The target is a cyanovirin-N domain-containing protein from Agaricomycetes.

Target sequence: MKFFTASLLSLSAVVLSVMGSTIPPATWTRIEDVSSEVNGNITALEKRGGPEYVTCYNSGTKIDRAPSVTCIDNFCASVFGTRLAPGQTVALRYYWGSFTILLSAQAINGCSWSIDKNCNRLLRKPLDECNTRGENGKQGGYVTDLCGQWRYDPGSNGSDE

Starting nanobody, numbered sequentially along the chain: QVQLVESGGGSVQAGGSLRLSCAASGYTFIIKTMGWFRQAPGKEREGVAALRVVSGRTYYADSVKGRFTVSLDNAKNTVYLQMNSLKPEDTALYYCAASRSILLDPFDPDGYDYWGQGTQVTVSA

Predicted starting complex, target first:
């Protein structure tokens, strides 16, 4: 067996680059963990609810939808059940050739909670409610409710916006 | 279903080294965090070292920083704890643990879903 690691997926991208012409990678080549440092006290877990507000980025890197969906699916599978103390963020940056995709979930307003089945739906809100001129040209955004903020942020060359 | 089996425990004089191994089997692809814990007689179980699988990012208790190293060998499905400069206070039963989640508090034992049976480490003066 193997533990789940990003390094297993990087091999396919390297093969595609051999002949001096660049074919875009079929998947991410590396994942960077940019989560909050350890140091938080879990209090009573909050029930989440209330209005969900999407805020769209209006500048920065634009990318296709399909890589974003692939990364959101992997992110949500990886962070399911992660408990967030107040202010903590779990965050992964996916390297996809010439661009990156930063995905994060943060506990806000003094809340504690655990990531659940809503991860995919919530991250797809800024994916699909921002930059609605077709399927591609996704520039990102975040969704905020009472206790959480979920961010989808395409980037390039070390920039997350 | 994941099973964890520790090995590599034993007796050593202070200043010595040991390497613990934790062999994982079963549905190991679901594991996101690996941890090493220890429990001395009459004391609470405490976190020692941890590793987030996706990134390889590592964490250490202050009492072991600079002396212990956690690492992962994916080809062997094995997590290691290299313990150098051992002290009598390192004497404990050492447990390997695994979580299906990325843990932001990797030394909270409640975050871990699977546990090994433990391997004894004894450090004599």
């Amino acid at each position: 067996m193997k533990f789940f690691t990003a390094s297993l997926l990087s091999l396919s991208a390297v093969v595609l680059s051999v002949m001096g012409s660049t074919i875009p990678p079929a998947t991410w080549t590396r994942i960077e963990d940019v989560s909050s440092e350890v140091n938080g006290n879990i209090t009573a877990l909050e029930k989440r609810g209330g209005p969900e507000y999407v805020t769209c980025y209006n500048s920065g890197t634009k990318i296709d939808r399909a890589p974003s969906v692939t990364c959101i699916d992997n992110f949500c599978a990886s962070v399911f059940g992660t408990r967030l103390a107040p202010g903590q963020t779990v965050a992964l940056r996916y390297y996809w050739g010439s661009f990156t995709i930063l995905l994060s979930a943060q506990a806000i307003n003094g809340c504690s909670w655990s990531i659940d089945k809503n991860c995919n739906r919530l991250l797809r809100k800024p994916l699909d409610e921002c930059n609605t001129r077709g399927e591609n040209g996704k520039q990102g955004g975040y969704v905020t409710d009472l206790c959480g903020q979920w961010r989808y942020d395409p980037g390039s060359n070390g920039s997350d916006e | 279903q994941v099973q964890l089996v520790e090995s590599g425990g034993g007796s050593v004089q202070a200043g010595g080294s040991l390497r613990l191994s934790c062999a994982a089997s079963g549905y190991t692809f679901i594991i996101k965090t690996m941890g090493w814990f220890r429990q001395a007689p009459g004391k609470e179980r405490e976190g020692v070292a941890a590793l987030r699988v996706v990134s390889g990012r590592t964490y250490y208790a202050d009492s072991v920083k600079g002396r212990f190293t956690v690492s992962l060998d994916n080809a062997k499905n094995t997590v290691y704890l290299q313990m150098n400069s051992l002290k009598p206070e390192d004497t404990a039963l050492y447990y390997c643990a695994a979580s299906r989640s990325i843990l932001l508090d990797p030394f909270d034992p409640d975050g871990y879903d699977y546990w090994g049976q433990g391997t004894q480490v004894t450090v004599s003066a």

Every structure and binding outcome here is a computer prediction, not a measurement.

Does changing leucine 104 to proline and proline 106 to glutamate make the nanobody bind better? No, predicted binding is far worse than at the start. In the binder's CDR3 loop, Leu104 lies against target Thr82, Leu84, Gln88 and Val90, while Pro106 has no lasting contact. The variant has no reliable modelled position on the target. Moving a proline may reshape the loop, but the two effects cannot be separated.

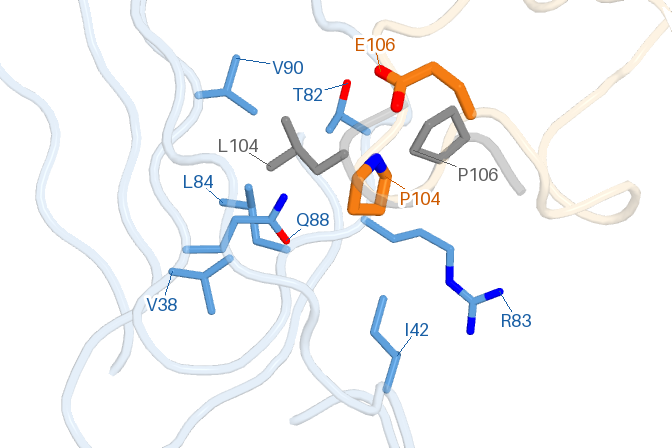
Leucine 104 to proline and proline 106 to glutamate near target Thr82 and Val90, with old side chains gray, new ones orange and target residues blue. Only one of the repeated predictions is pictured each time, with dashes for its possible hydrogen bonds; the description keeps to bonds found in a majority of the models.

Is binding diminished in the variant with arginine 52 to proline and arginine 100 to leucine? Yes, it is predicted to fall sharply. Arg52, in the binder's CDR2, forms a salt bridge with target Asp33, whereas Arg100 in CDR3 only grazes target Phe80. Proline cannot pair with an acid, which may help explain why no dependable complex emerges.

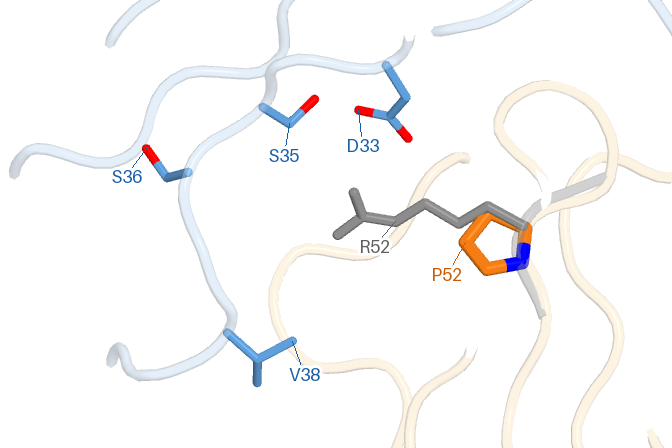
Arginine 52 to proline near target Asp33 and Ser35, with the variant overlaid on the earlier pose.

What consequence do arginine 57 to threonine and tyrosine 59 to tryptophan have? Predicted binding becomes much weaker. The binder's Arg57, in CDR2, forms salt bridges with target Asp33 and Glu37 and hydrogen bonds to the backbone of Asp33 and Ser35. Its neighbor Tyr59 merely brushes target Glu37. The variant's placement is uncertain. Threonine lacks arginine's reach and charge, though tryptophan's bulk could also matter.

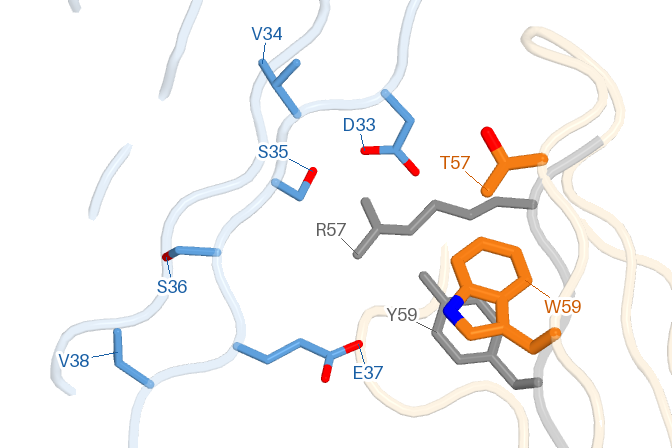
Arginine 57 to threonine and tyrosine 59 to tryptophan near target Asp33, Ser35 and Glu37.

Is the variant with arginine 57 to leucine and isoleucine 102 to asparagine a stronger binder than the best design so far? No, it is predicted to be weaker. The binder's Ile102, in CDR3, rests on target Ser78 and Leu92 and makes a backbone hydrogen bond to Thr82. Asparagine is polar for this partly greasy spot, and leucine removes the charge at 57. Either could explain the lack of a convincing pose.

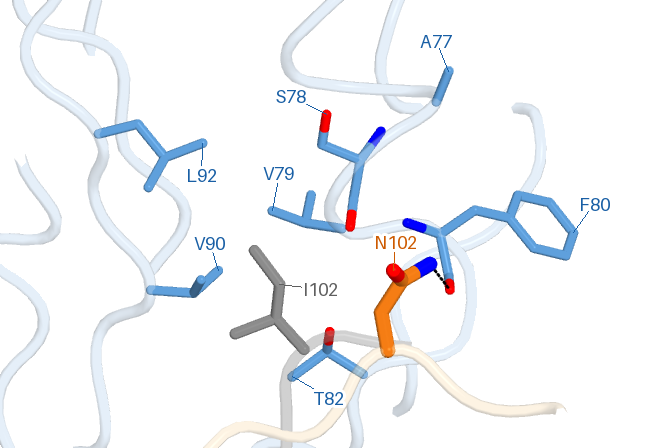
Isoleucine 102 to asparagine near target Ser78, Thr82 and Leu92.

How does the variant with isoleucine 31 to leucine and arginine 52 to lysine stack up? It is predicted to trail the starting design. Binder Lys52 keeps the salt bridge to target Asp33, and Leu31 in CDR1 reaches target Phe3, where isoleucine had no stable partner. However, binder Ser55 stops packing on target Asp33, and binder Ile102 loses its hydrogen bond to target Thr82. The new contacts apparently do not compensate.

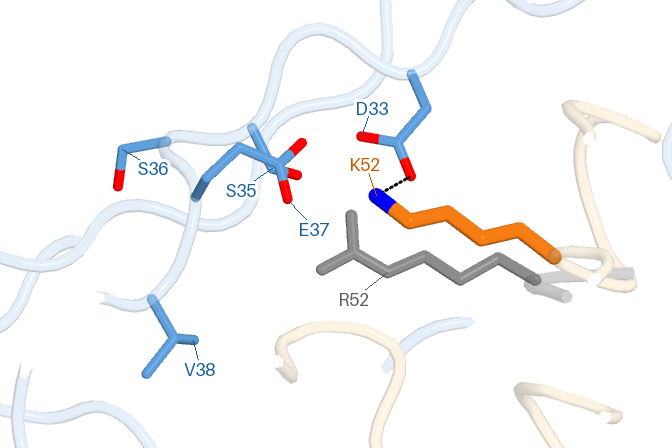
Arginine 52 to lysine near target Asp33 and Glu37.

How do isoleucine 102 to phenylalanine and aspartate 105 to threonine change binding? They greatly boost predicted binding, and this variant becomes the best design so far. Binder Phe102 keeps the backbone bond to target Thr82 and the contact with Leu92, while trading Ser78 for Val79 and Val90. A broad ring plausibly suits this hydrophobic patch between helix and strand. Binder Asp105 hardly reaches target Gly40 and Thr105 holds no contact, but shedding a negative charge may contribute too.

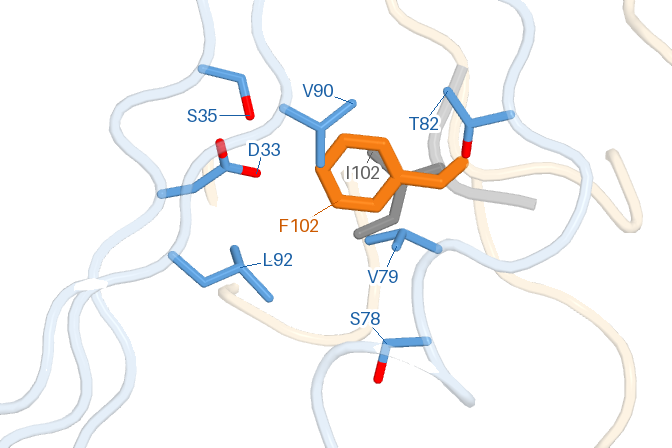
Isoleucine 102 to phenylalanine near target Val79, Val90 and Leu92.

Does changing serine 55 to lysine and arginine 57 to aspartate improve binding? No, predicted binding is far below that of the best design so far. Both original CDR2 residues engage target Asp33, with Ser55 supplying a hydrogen bond. The variant finds no credible pose. Aspartate at 57 would face a like charge, and lysine may be too long for position 55.

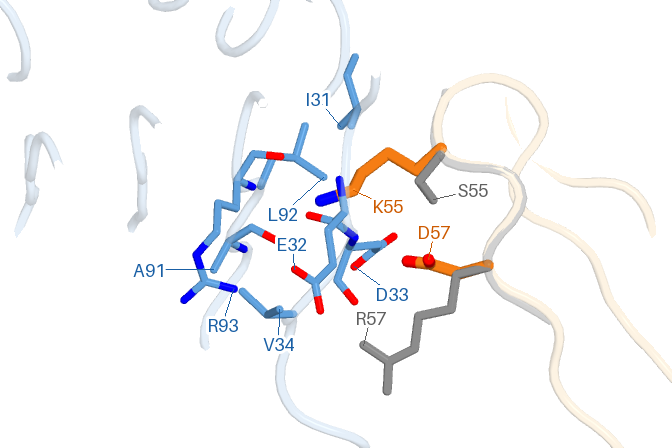
Serine 55 to lysine and arginine 57 to aspartate near target Glu32 and Asp33, with the variant overlaid on the earlier pose.

Is binding diminished by serine 55 to aspartate together with leucine 104 to tyrosine? Yes, the predicted loss is large. Binder Ser55 bonds to target Asp33, and binder Leu104 sits on target Thr82, Gln88 and Val90. The variant cannot be placed with confidence. It may suffer from an acid beside an acid, from a rigid ring where leucine fits, or from both.

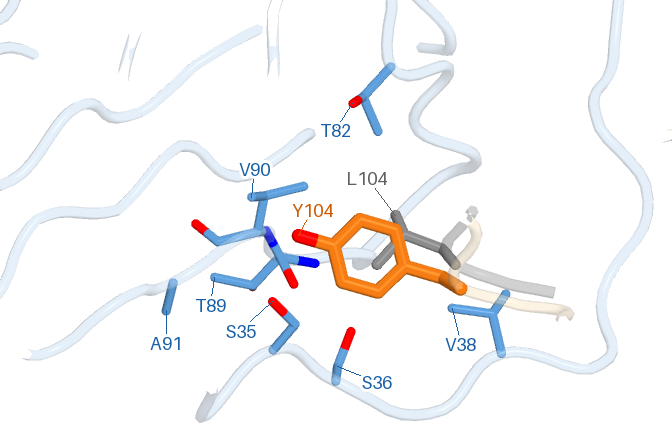
Leucine 104 to tyrosine near target Thr82 and Val90, with the variant overlaid on the earlier pose.

What consequence does serine 55 to aspartate have on its own? Predicted binding becomes weaker than in the best design so far. Binder Asp55 touches target Glu32 and Asp33 and hydrogen bonds to the Asp33 backbone, but the close negative charges probably repel. The loss is smaller than in the previous variant, suggesting that tyrosine at 104 carries its own cost.

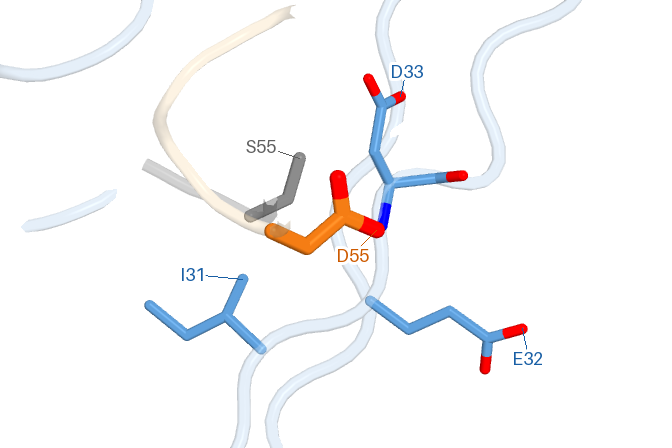
Serine 55 to aspartate near target Ile31, Glu32 and Asp33.

Is the variant with arginine 100 to serine and leucine 104 to methionine stronger than the best design so far? Yes, it is predicted to be stronger, and both replacements are carried forward. Binder Met104 retains leucine's contacts with target Thr82, Gln88 and Val90 and adds Leu84, perhaps because its flexible chain follows the surface well. Neither residue at 100 has a persistent contact, though that change may still count. Binder Ser55 loses its hydrogen bond to target Asp33, so that bond seems dispensable.

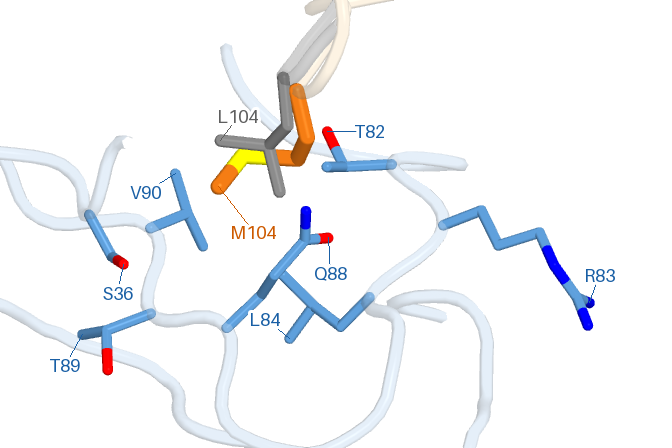
Leucine 104 to methionine near target Thr82, Leu84, Gln88 and Val90.

How does the serine 55 to phenylalanine variant compare with the best design so far? It falls far behind in predicted binding. Binder Ser55 nestles against target Ile31, Glu32 and Asp33. The ring gives up Glu32 and extends to Ser78 and Leu92, while binder Val54 loses its hold on target Leu92. This suggests that bulk here displaces a useful neighbor.

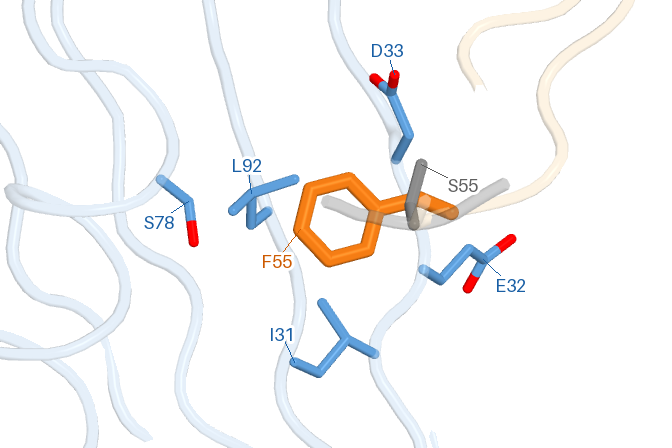
Serine 55 to phenylalanine near target Ile31, Asp33, Ser78 and Leu92.

How does arginine 57 to histidine change binding? It erodes predicted binding. Binder His57 still touches target Asp33 and bonds to its backbone, but the salt bridges to Asp33 and Glu37 and the bond to Ser35 disappear. Histidine is shorter and mostly uncharged, so this single replacement points to the value of arginine's length and charge.

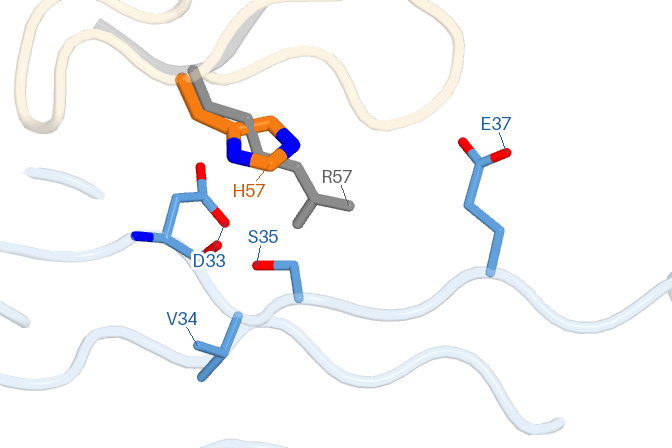
Arginine 57 to histidine near target Asp33, Ser35 and Glu37.

Does valine 54 to methionine make the nanobody bind better? No, it is predicted to bind far worse. In the binder's CDR2, Met54 keeps valine's contact with target Leu92 and adds Ser78. Elsewhere, new hydrogen bonds form, while binder Ser55 leaves target Ile31 and binder Phe102 leaves target Asp33. The longer chain may unsettle the fit, but these contacts do not explain so large a drop.

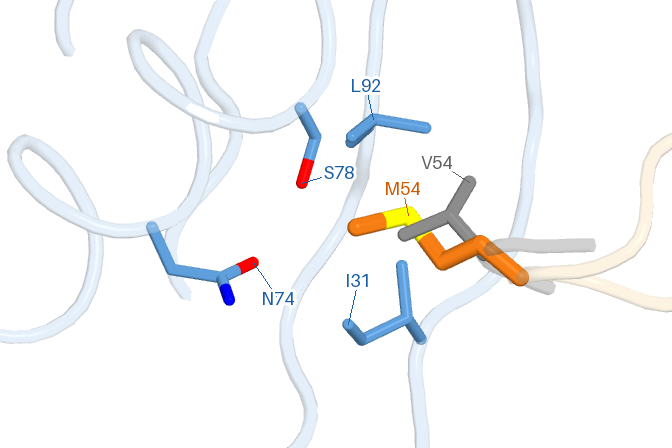
Valine 54 to methionine near target Ser78 and Leu92.

Is binding diminished in the serine 101 to isoleucine variant? No, predicted binding is enhanced, making this the best design so far. The binder's Ser101, in CDR3, has no consistent contact at this stage, whereas isoleucine settles against target Gly81. Glycine has no side chain, so it probably leaves a stretch of strand exposed for a branched hydrophobic group to cover.

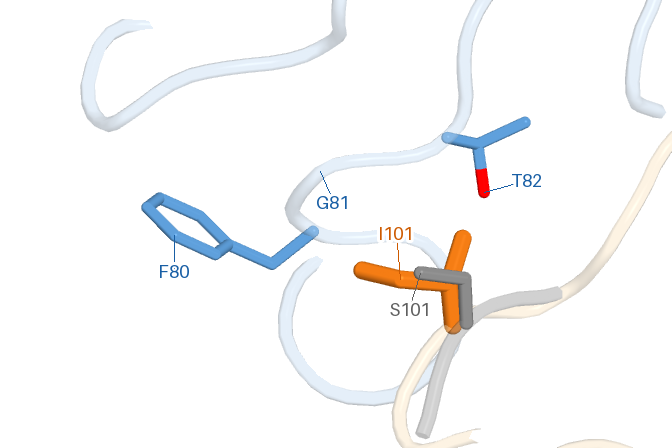
Serine 101 to isoleucine near target Phe80, Gly81 and Thr82.

What consequence do arginine 57 to phenylalanine and threonine 105 to lysine have? Predicted binding becomes weaker. Binder Phe57 still leans on target Asp33, but has neither the salt bridge nor the bonds to the target backbone. Binder Lys105 gains a hydrogen bond to target Asn41, where threonine only skims Val38, Gly40 and Ile42. The losses at 57 likely outweigh that gain, consistent with the histidine result.

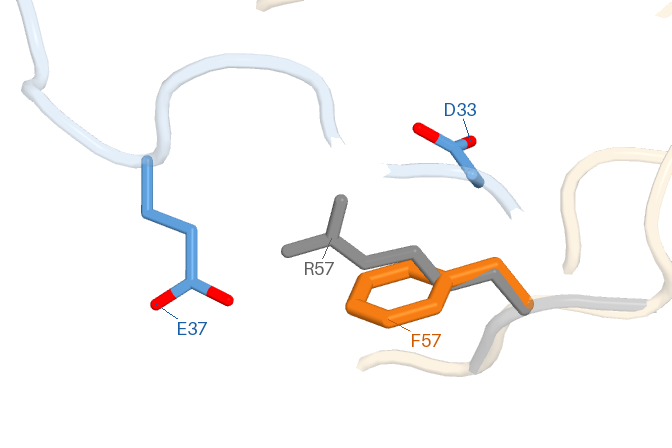
Arginine 57 to phenylalanine near target Asp33 and Glu37, with the old binder overlaid on the new pose.

Is the variant with arginine 52 to lysine and isoleucine 101 to phenylalanine stronger than the best design so far? No, it is predicted to be weaker. Binder Lys52 preserves the salt bridge to target Asp33, binder Phe101 still covers target Gly81, and binder Tyr59 gains a hydrogen bond to target Asp33. The contacts leave the decline unexplained. Both variants with Lys52 lose ground, hinting that arginine's shape matters, but neither isolates it.

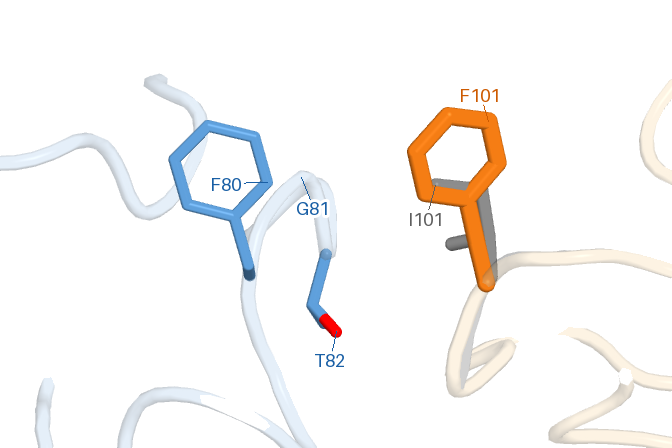
Isoleucine 101 to phenylalanine near target Phe80, Gly81 and Thr82.

How does the variant with lysine 32 to leucine and arginine 57 to glutamate stack up? It is predicted to lag far behind the best design so far. Lys32, in the binder's CDR1, hydrogen bonds to the backbone of target Ala77 and rests on Ser78 in the helix. A leucine side chain cannot make that bond, and glutamate at 57 would confront target Asp33 with a like charge. No trustworthy pose results, and either replacement could be responsible.

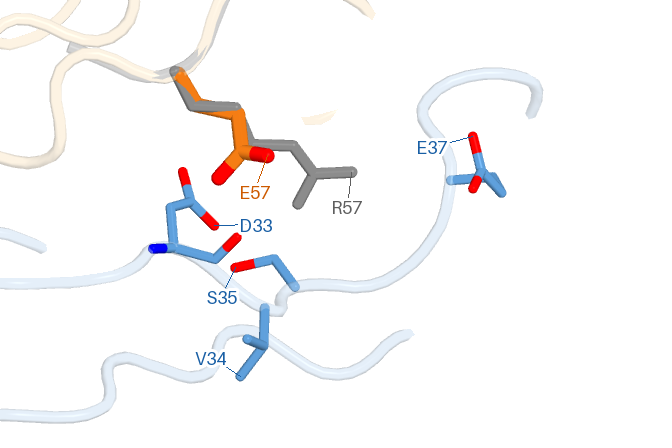
Arginine 57 to glutamate near target Asp33 and Glu37, with the variant overlaid on the earlier pose.

The best design overall is the serine 101 to isoleucine variant, which also carries Ser100, Phe102, Met104 and Thr105. Its modelled interface is confident, and its predicted binding is far better than the starting nanobody's.

Final sequence: QVQLVESGGGSVQAGGSLRLSCAASGYTFIIKTMGWFRQAPGKEREGVAALRVVSGRTYYADSVKGRFTVSLDNAKNTVYLQMNSLKPEDTALYYCAASSIFLMTPFDPDGYDYWGQGTQVTVSA

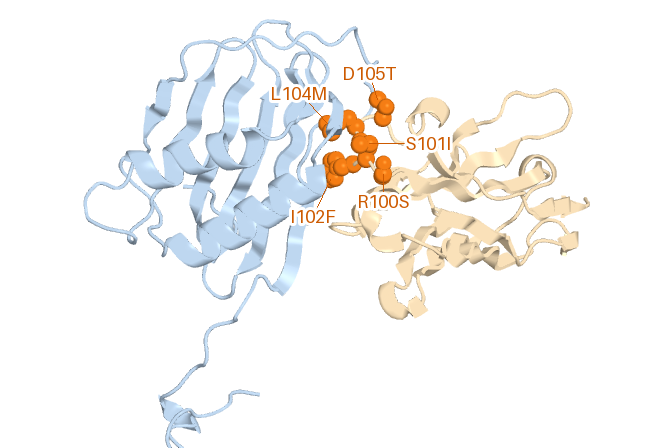
The final complex, with the target pale blue, the binder pale orange and side chains that differ from the start as orange spheres.

Against this target, the predictions favor positive charge around Asp33 and hydrophobic cover on the adjoining strands and helix. Binder Arg52 and Arg57 both pair with target Asp33, and Arg57 also grips the target backbone at Asp33 and Ser35. Every variant lacking either arginine fares worse, although only Arg57 is changed alone. Between them, the predictions favor compact valine at 54 and small, neutral serine at 55. Binder Lys32 meets the target helix at Ala77 and Ser78.

In CDR3, they favor isoleucine at 101 over target Gly81, an aromatic ring at 102 on target Val79 and Val90 with its backbone bonded to Thr82, and flexible methionine at 104 against target Thr82, Leu84 and Gln88. The gains involving 102 and 104 each come with a second replacement, so their individual shares are uncertain. The predictions disfavor acids facing target Asp33, larger side chains at binder positions 54 and 55, and probably tyrosine at 104 or new prolines at contact positions.